Engineer: The target is a sulfurase from Cellvibrionales, and the site mixes exposed hydrophobic side chains with acidic and basic ones. How does a binder cover the greasy parts without burying a charge that has no partner?

The target sequence is MERVMSKVLEIYIAESGASNPKKIEVAELVSGRGVIGDRYFNETGTFSEKLAGLPDKELTLIESEEIDIFNKKFNFNFSYGDFRRNIVTTGVKLNDLEGKEFMLGSVRLLGVRLCEPCAHLANLLVPEIMPSLVHKTGLRAQIITSGSVSVGNNITA

The starting design, an 89-residue helical minibinder, is GEEVERRWEKRRKAARRFFERQPEFEEYLKEKGKTEFQMENIFFDLLVGIEEGEASFAVAHPELYKLYKENKEEVKRVIEEIIEEVMSE

Co-folded model of the target and the binder:
């Protein structure tokens, strides 16, 4: 069995919650802010004012393998971008990075918490997302050091 | 830097106080092999669910959601008390 390298496979941004995801080759990651051009750039977090927000809107990642499995199971042809995460990965178990620092190329990240499927994503795509992708729709990360990330960069922990 | 770390500290404190005051949640999660960090994140998922919609929490944590629903007003009251305490410190 060939060893699968842990790499950035595709990168996406969306200018708004309603706009189509745009595939890009290089993303500029800014600590404390997010991905330049992405809808969440400069957002403080998902949480309400009660706890002053989590740093969980800076960057999201998802495993291509989980999307491939979902497409095959239900005979869908969704692109990786349809899942509206920033970084599509191959060869890495993102759930294992929760609470850990890791690198995308030279950029240091902290895995903050898992992305779970939500009603909004299910409404955009299909209802099967809610029950079928529990614990499988990605990882939210904080950008520790600013820098550029390109398709093909290694992911190291 | 300092502001982000202070937010992390408040989240850790809030989660720990919640599990101290709602030990059935902690007992269940420890039985399922969750680490302290994972339990903190699950508490935060509950907070977000209460404010923004419970569907994601319900599918991700069905047994905890059942426990929450059975004691909904008490759980919400405890959370409100904890947030007020942590935010005043």
């Amino acid at each position: 069995m060939e060893r699968v390298m842990s790499k950035v496979l595709e990168i996406y941004i969306a200018e708004s919650g309603a706009s189509n995801p745009k595939k890009i080759e290089v993303a500029e990651l800014v600590s404390g802010r997010g991905v330049i051009g992405d809808r969440y750039f400069n957002e403080t977090g998902t949480f309400s004012e009660k706890l002053a927000g989590l740093p969980d809107k800076e960057l999201t990642l998802i495993e291509s393998e989980e999307i491939d499995i979902f497409n095959k199971k239900f005979n869908f042809n969704f692109s990786y971008g349809d899942f509206r995460r920033n970084i599509v990965t191959t060869g890495v178990k993102l759930n294992d990075l929760e609470g850990k620092e890791f690198m995308l190329g030279s950029v240091r990240l902290l895995g903050v918490r898992l992305c779970e499927p939500c009603a909004h994503l299910a409404n955009l795509l299909v209802p099967e997302i809610m029950p079928s992708l529990v614990h499988k729709t990605g990882l939210r990360a904080q950008i520790i050091t600013s820098g550029s990330v390109s398709v093909g960069n290694n992911i190291t922990a | 830097g300092e502001e982000v770390e202070r937010r992390w500290e408040k989240r850790r404190k809030a989660a720990r106080r919640f599990f101290e005051r709602q030990p059935e949640f902690e007992e269940y999660l420890k039985e399922k092999g969750k680490t302290e960090f994972q339990m903190e994140n699950i508490f935060f998922d509950l907070l977000v669910g209460i404010e923004e919609g419970e569907a994601s929490f319900a599918v991700a944590h069905p047994e905890l959601y059942k426990l929450y629903k059975e004691n909904k007003e008490e759980v919400k009251r405890v959370i409100e008390e904890i947030i007020e305490e942590v935010m005043s410190e």

Analyst: Every structure and binding effect I describe comes from computation, not measurement.

Engineer: Each trial makes replacements in the incumbent, the best binder so far. Choose one label for Asn41→His/Glu52→Val: beneficial, detrimental or neutral.

Analyst: Strongly detrimental, by prediction. Asn41, on binder helix 3, hydrogen-bonds to the target's Glu98 and Val112 backbone and rests against its Arg113. Binder Glu52 only grazes target Thr46. The variant has no reliable bound arrangement, so its contacts are unknown.

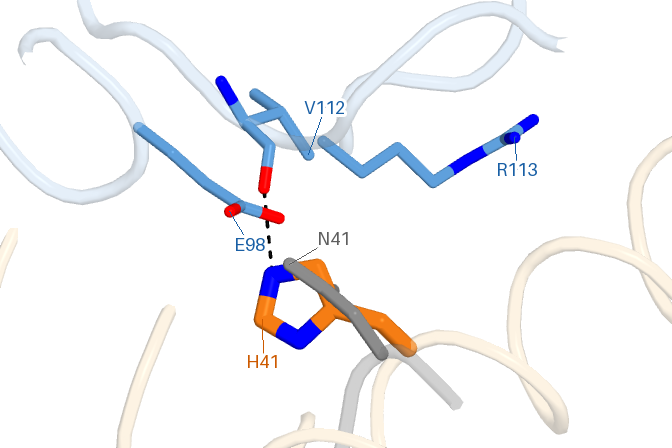
Asn41→His, with the old side chain gray, the new one orange, and target Glu98, Val112 and Arg113 blue. These views use one predicted model apiece and draw its polar contacts as dashes; the description keeps to bonds found in a majority of the models.

Engineer: Is Arg11→Met/Asn41→Arg predicted to be the better binder?

Analyst: No, predicted far worse. The binder gives up both the Asn41 amide and Arg11, which lies against target Leu54 from helix 1. The variant cannot be placed with confidence, and either replacement could be responsible.

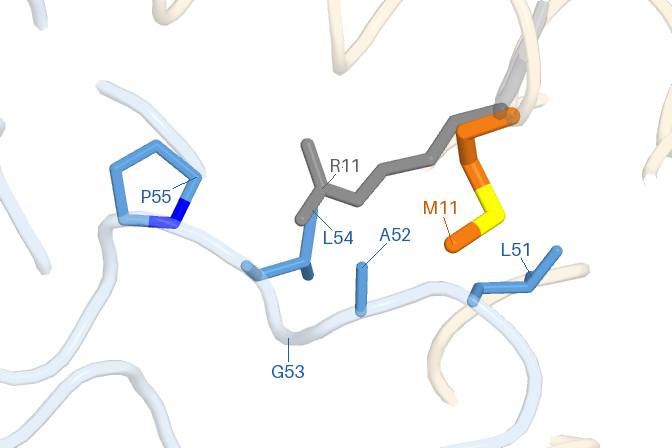
Arg11→Met, overlaid on the incumbent's pose, near target Leu54 and Pro55.

Engineer: Comment on whether Trp8→Arg/Asn41→Asp favours or disfavours binding.

Analyst: It heavily disfavours predicted binding, leaving no dependable pose. Binder Trp8 covers target Val112 in the incumbent. Aspartate is about asparagine's size, but lacks its hydrogen-bond donor and may repel target Glu98. The starting design stays.

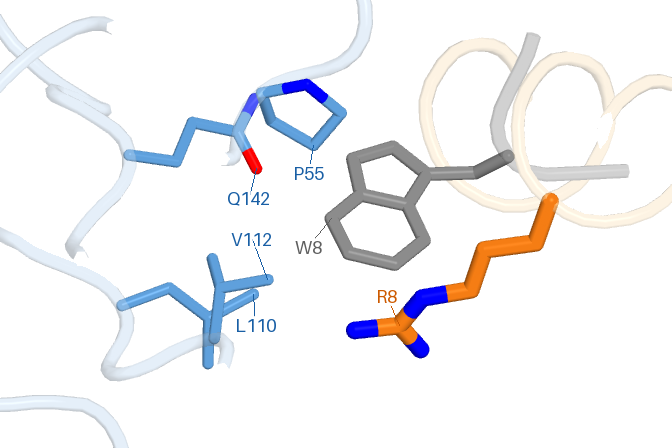
Trp8→Arg beside target Pro55, Leu110, Val112 and Gln142.

Engineer: Does Val48→Asp/Val59→Tyr reduce affinity?

Analyst: No, predicted affinity increases. On binder helix 3, Val48 hardly reaches the target, whereas Asp48 forms a salt bridge with target Arg113. On helix 4, Tyr59 keeps valine's contacts with target Met130 and Val134 and adds Pro131. Together these apparently outweigh a lost hydrogen bond from binder Glu51 to target Ser48. Both are carried forward.

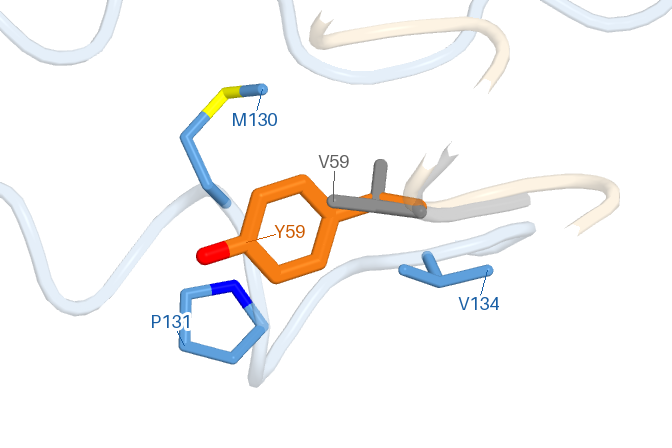
Val59→Tyr beside target Met130, Pro131 and Val134.

Engineer: Say whether Phe44→Met/Ala55→Glu raises binding.

Analyst: It does in the prediction, and both join the incumbent. Binder Met44 retains target Leu54 and Arg113 but lets go of its Leu51. Binder Glu55 lies against target Met130, which alanine only brushed. Binder Arg7 also shifts its backbone hydrogen bond from target Ala52 to Gly53. Methionine's flexibility or glutamate's reach may help, but the trial cannot separate them.

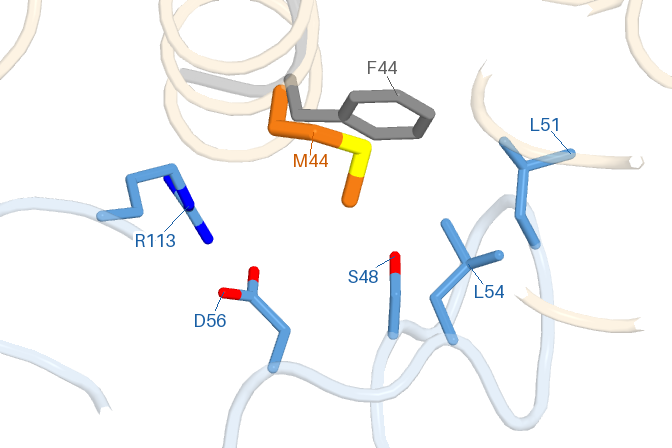
Phe44→Met among target Leu51, Leu54, Asp56 and Arg113.

Engineer: Is Gln38→Glu/Asp45→His worth pursuing for binding?

Analyst: No, it is expected to bind worse. On binder helix 3, His45 touches target Glu116 but forfeits aspartate's salt bridge with target Arg113. Binder Glu38 brings a negative charge close to target Glu98. Both plausibly spoil the charge match.

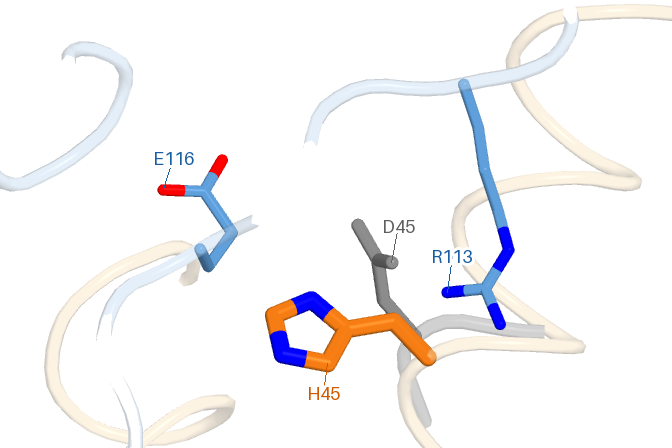
Asp45→His beside target Arg113 and Glu116.

Engineer: Is Phe43→Leu/Ala60→Glu beneficial, detrimental or neutral?

Analyst: Detrimental, by a wide predicted margin. Binder position 43 makes no lasting target contact either way. Binder Ala60 sits against target Glu116, so glutamate puts two acids together, and binder Ser56 loses its hydrogen bond to the target's Pro117 backbone. Repulsion is a likely cause, though an effect of Leu43 within the binder remains possible.

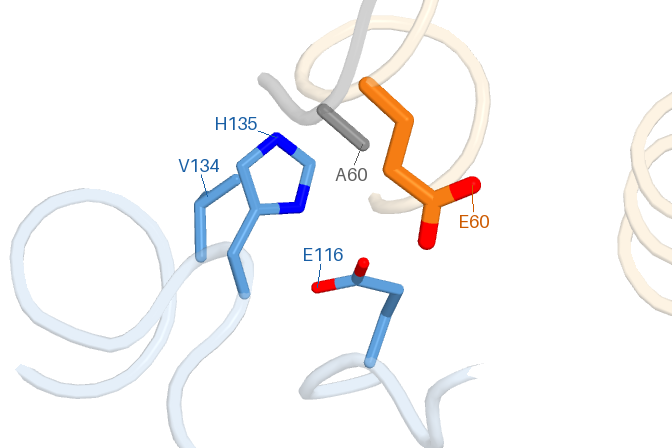
Ala60→Glu near target Glu116, Val134 and His135.

Engineer: Is Met44→Ala/Tyr59→Val predicted to bind better than the incumbent?

Analyst: No, predicted worse. Binder Ala44 keeps target Arg113 but loses Leu54, while binder Val59 holds only target Val134, releasing Met130 and Pro131. The shorter side chains probably leave hydrophobic surface uncovered.

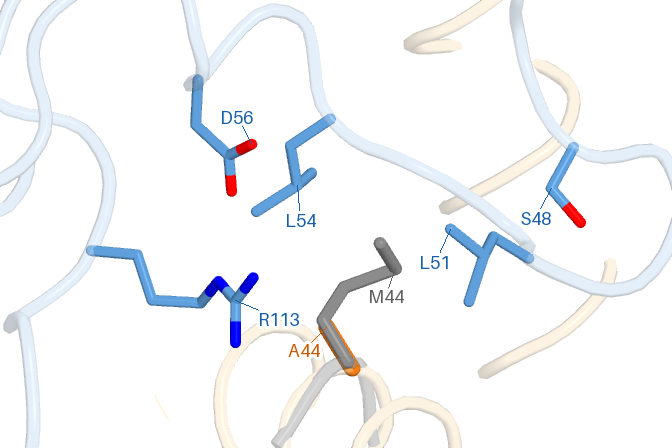
Met44→Ala among target Leu51, Leu54, Asp56 and Arg113.

Engineer: Does Arg7→Thr/Asn41→Ala favour or disfavour binding?

Analyst: It disfavours binding, as modelled. Binder Thr7 touches target Gly53 and Leu54 but lacks arginine's hydrogen bond to the Gly53 backbone. Binder Ala41 still meets target Arg113, without the amide's hydrogen bonds. The complex keeps a defined pose, which suggests alanine fits here while contributing less.

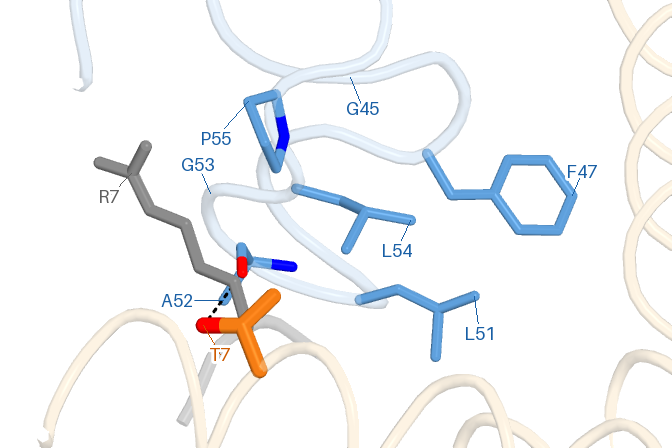
Arg7→Thr near target Gly53, Leu54 and Pro55.

Engineer: Does Asn41→Glu/Ala60→Gly reduce affinity?

Analyst: Yes, computed affinity falls sharply, and no trustworthy pose emerges. Binder Glu41 would face target Glu98 with a like charge. Glycine removes the methyl group that meets target Glu116 and may loosen binder helix 4. Both explanations are inferences.

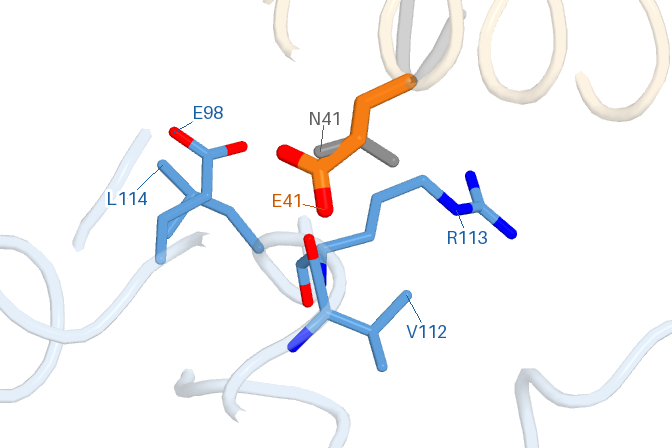
Asn41→Glu, overlaid on the incumbent's pose, near target Glu98, Val112 and Arg113.

Engineer: Say whether Asn41→Tyr/Ile50→Met raises binding.

Analyst: It doesn't; predicted binding drops greatly, and the placement is uncertain. Binder Ile50 has no persistent target contact in this incumbent, so suspicion falls on the tyrosine ring, which may be too bulky for the space beside target Glu98 and Val112.

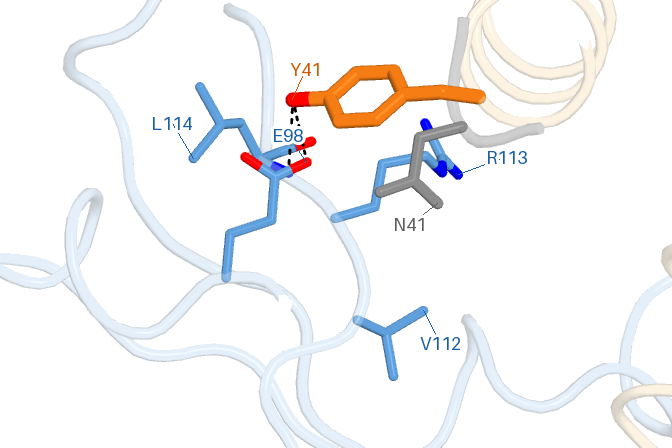
Asn41→Tyr beside target Glu98, Val112, Arg113 and Leu114.

Engineer: Is Val4→Leu/Ala14→Leu worth pursuing?

Analyst: Yes, it is predicted to bind better, and both replacements are kept. The old residues on binder helix 1 scarcely reach the target. Now Leu4 meets target Ile144 and Leu14 meets target Leu54, presumably burying more hydrophobic surface. Binder Arg7 also trades its backbone hydrogen bond at target Gly53 for one at Gly32, and gains a salt bridge with target Glu58.

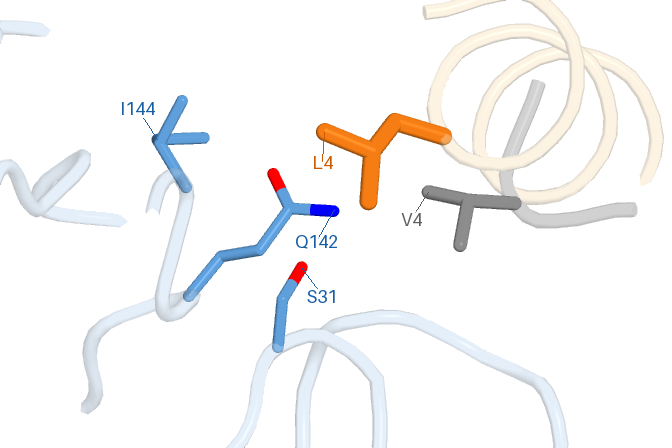
Val4→Leu near target Ser31, Gln142 and Ile144.

Engineer: Label Glu51→Leu/Glu84→Gln: beneficial, detrimental or neutral.

Analyst: Neutral in the prediction, so the incumbent stays. The binder's new leucine gives up hydrogen bonds to target Ser48 but contacts the target's Phe47 and Leu51. On binder helix 6, Gln84 loses the salt bridge to target Lys50. Hydrophobic contact may offset these losses, or the polar bonds may be worth little.

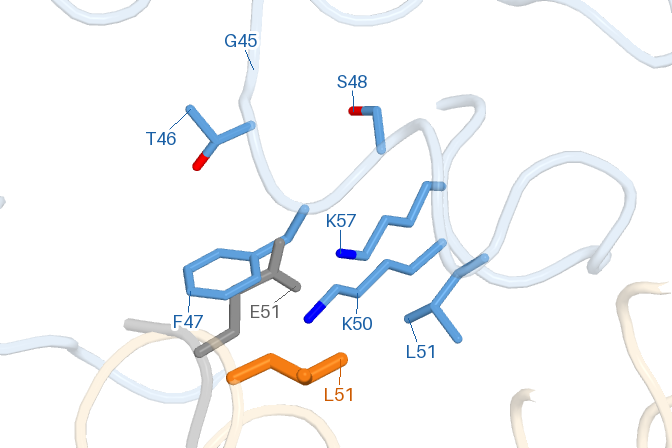
Glu51→Leu near target Phe47, Ser48 and Leu51.

Engineer: Is Arg11→Asn/Tyr59→Phe predicted to be the better binder?

Analyst: No, predicted far worse. Binder Arg11 now rests on target Pro55 and pairs with target Asp56, despite the target's Arg113 nearby. Asparagine loses that salt bridge, and binder Asn41 loses its hydrogen bond to target Glu98. Binder Phe59 keeps tyrosine's packing partners, which points toward position 11 without excluding a role for the hydroxyl.

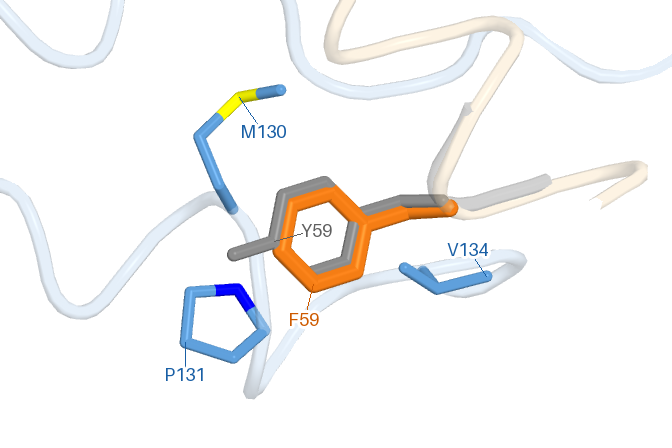
Tyr59→Phe beside target Met130, Pro131 and Val134.

Engineer: Comment on whether Arg11→Gln/Glu51→Arg favours or disfavours binding.

Analyst: It strongly disfavours modelled binding. Binder Gln11 reaches target Pro55 but cannot form the salt bridge with target Asp56. Binder Arg51 still hydrogen-bonds to target Ser48 but leaves Phe47, and binder Met44 slips off target Leu54 and Asp56. The missing charge at position 11 is again a suspect, though not isolated.

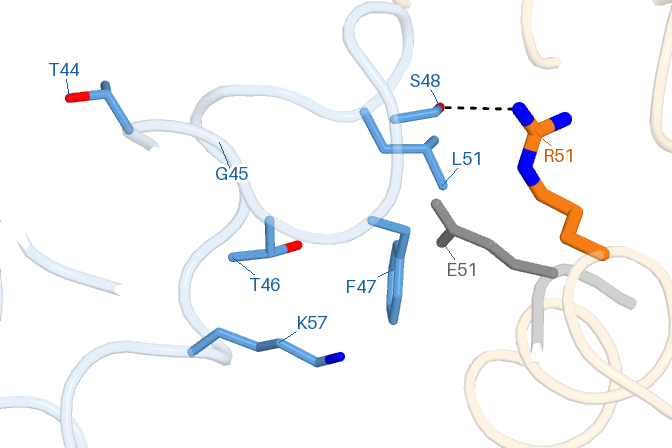
Glu51→Arg near target Phe47, Ser48 and Lys57.

Engineer: Which design comes out best overall?

Analyst: The one carrying Val4→Leu/Ala14→Leu/Phe44→Met/Val48→Asp/Ala55→Glu/Val59→Tyr. It has a confidently modelled interface and is predicted to bind far better than the start.

Its sequence is GEELERRWEKRRKLARRFFERQPEFEEYLKEKGKTEFQMENIFMDLLDGIEEGEESFAYAHPELYKLYKENKEEVKRVIEEIIEEVMSE

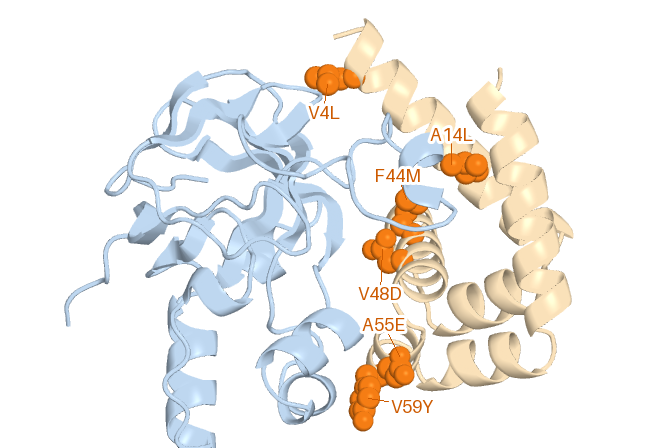
The final complex, with the target pale blue, the binder pale orange, and side chains that differ from the start as orange spheres.

Engineer: What does this target want from a binder?

Analyst: Replacements come in pairs, so individual preferences are inferred. The predictions favour a small, neutral amide at binder position 41, bonding to the target's Glu98 and Val112 backbone. Every variant with a larger or charged residue there loses its reliable pose. Around it they favour complementary charges: binder Asp45 and Asp48 at target Arg113, with Asp48 also reaching target Arg140, and binder Arg7 and Arg11 at target Glu58 and Asp56, respectively.

They also favour side chains long enough to cover the hydrophobic patches. Binder Leu4 meets target Ile144, binder Leu14 and Met44 meet target Leu54, binder Trp8 covers target Val112, and binder Tyr59 spans target Met130, Pro131 and Val134. Binder positions 51 and 84 seem more tolerant, accepting leucine and glutamine together.

The predictions argue against acids facing target Glu98 or Glu116, against removing binder Arg11 or Asp45, and against shrinking binder positions 44 and 59 together.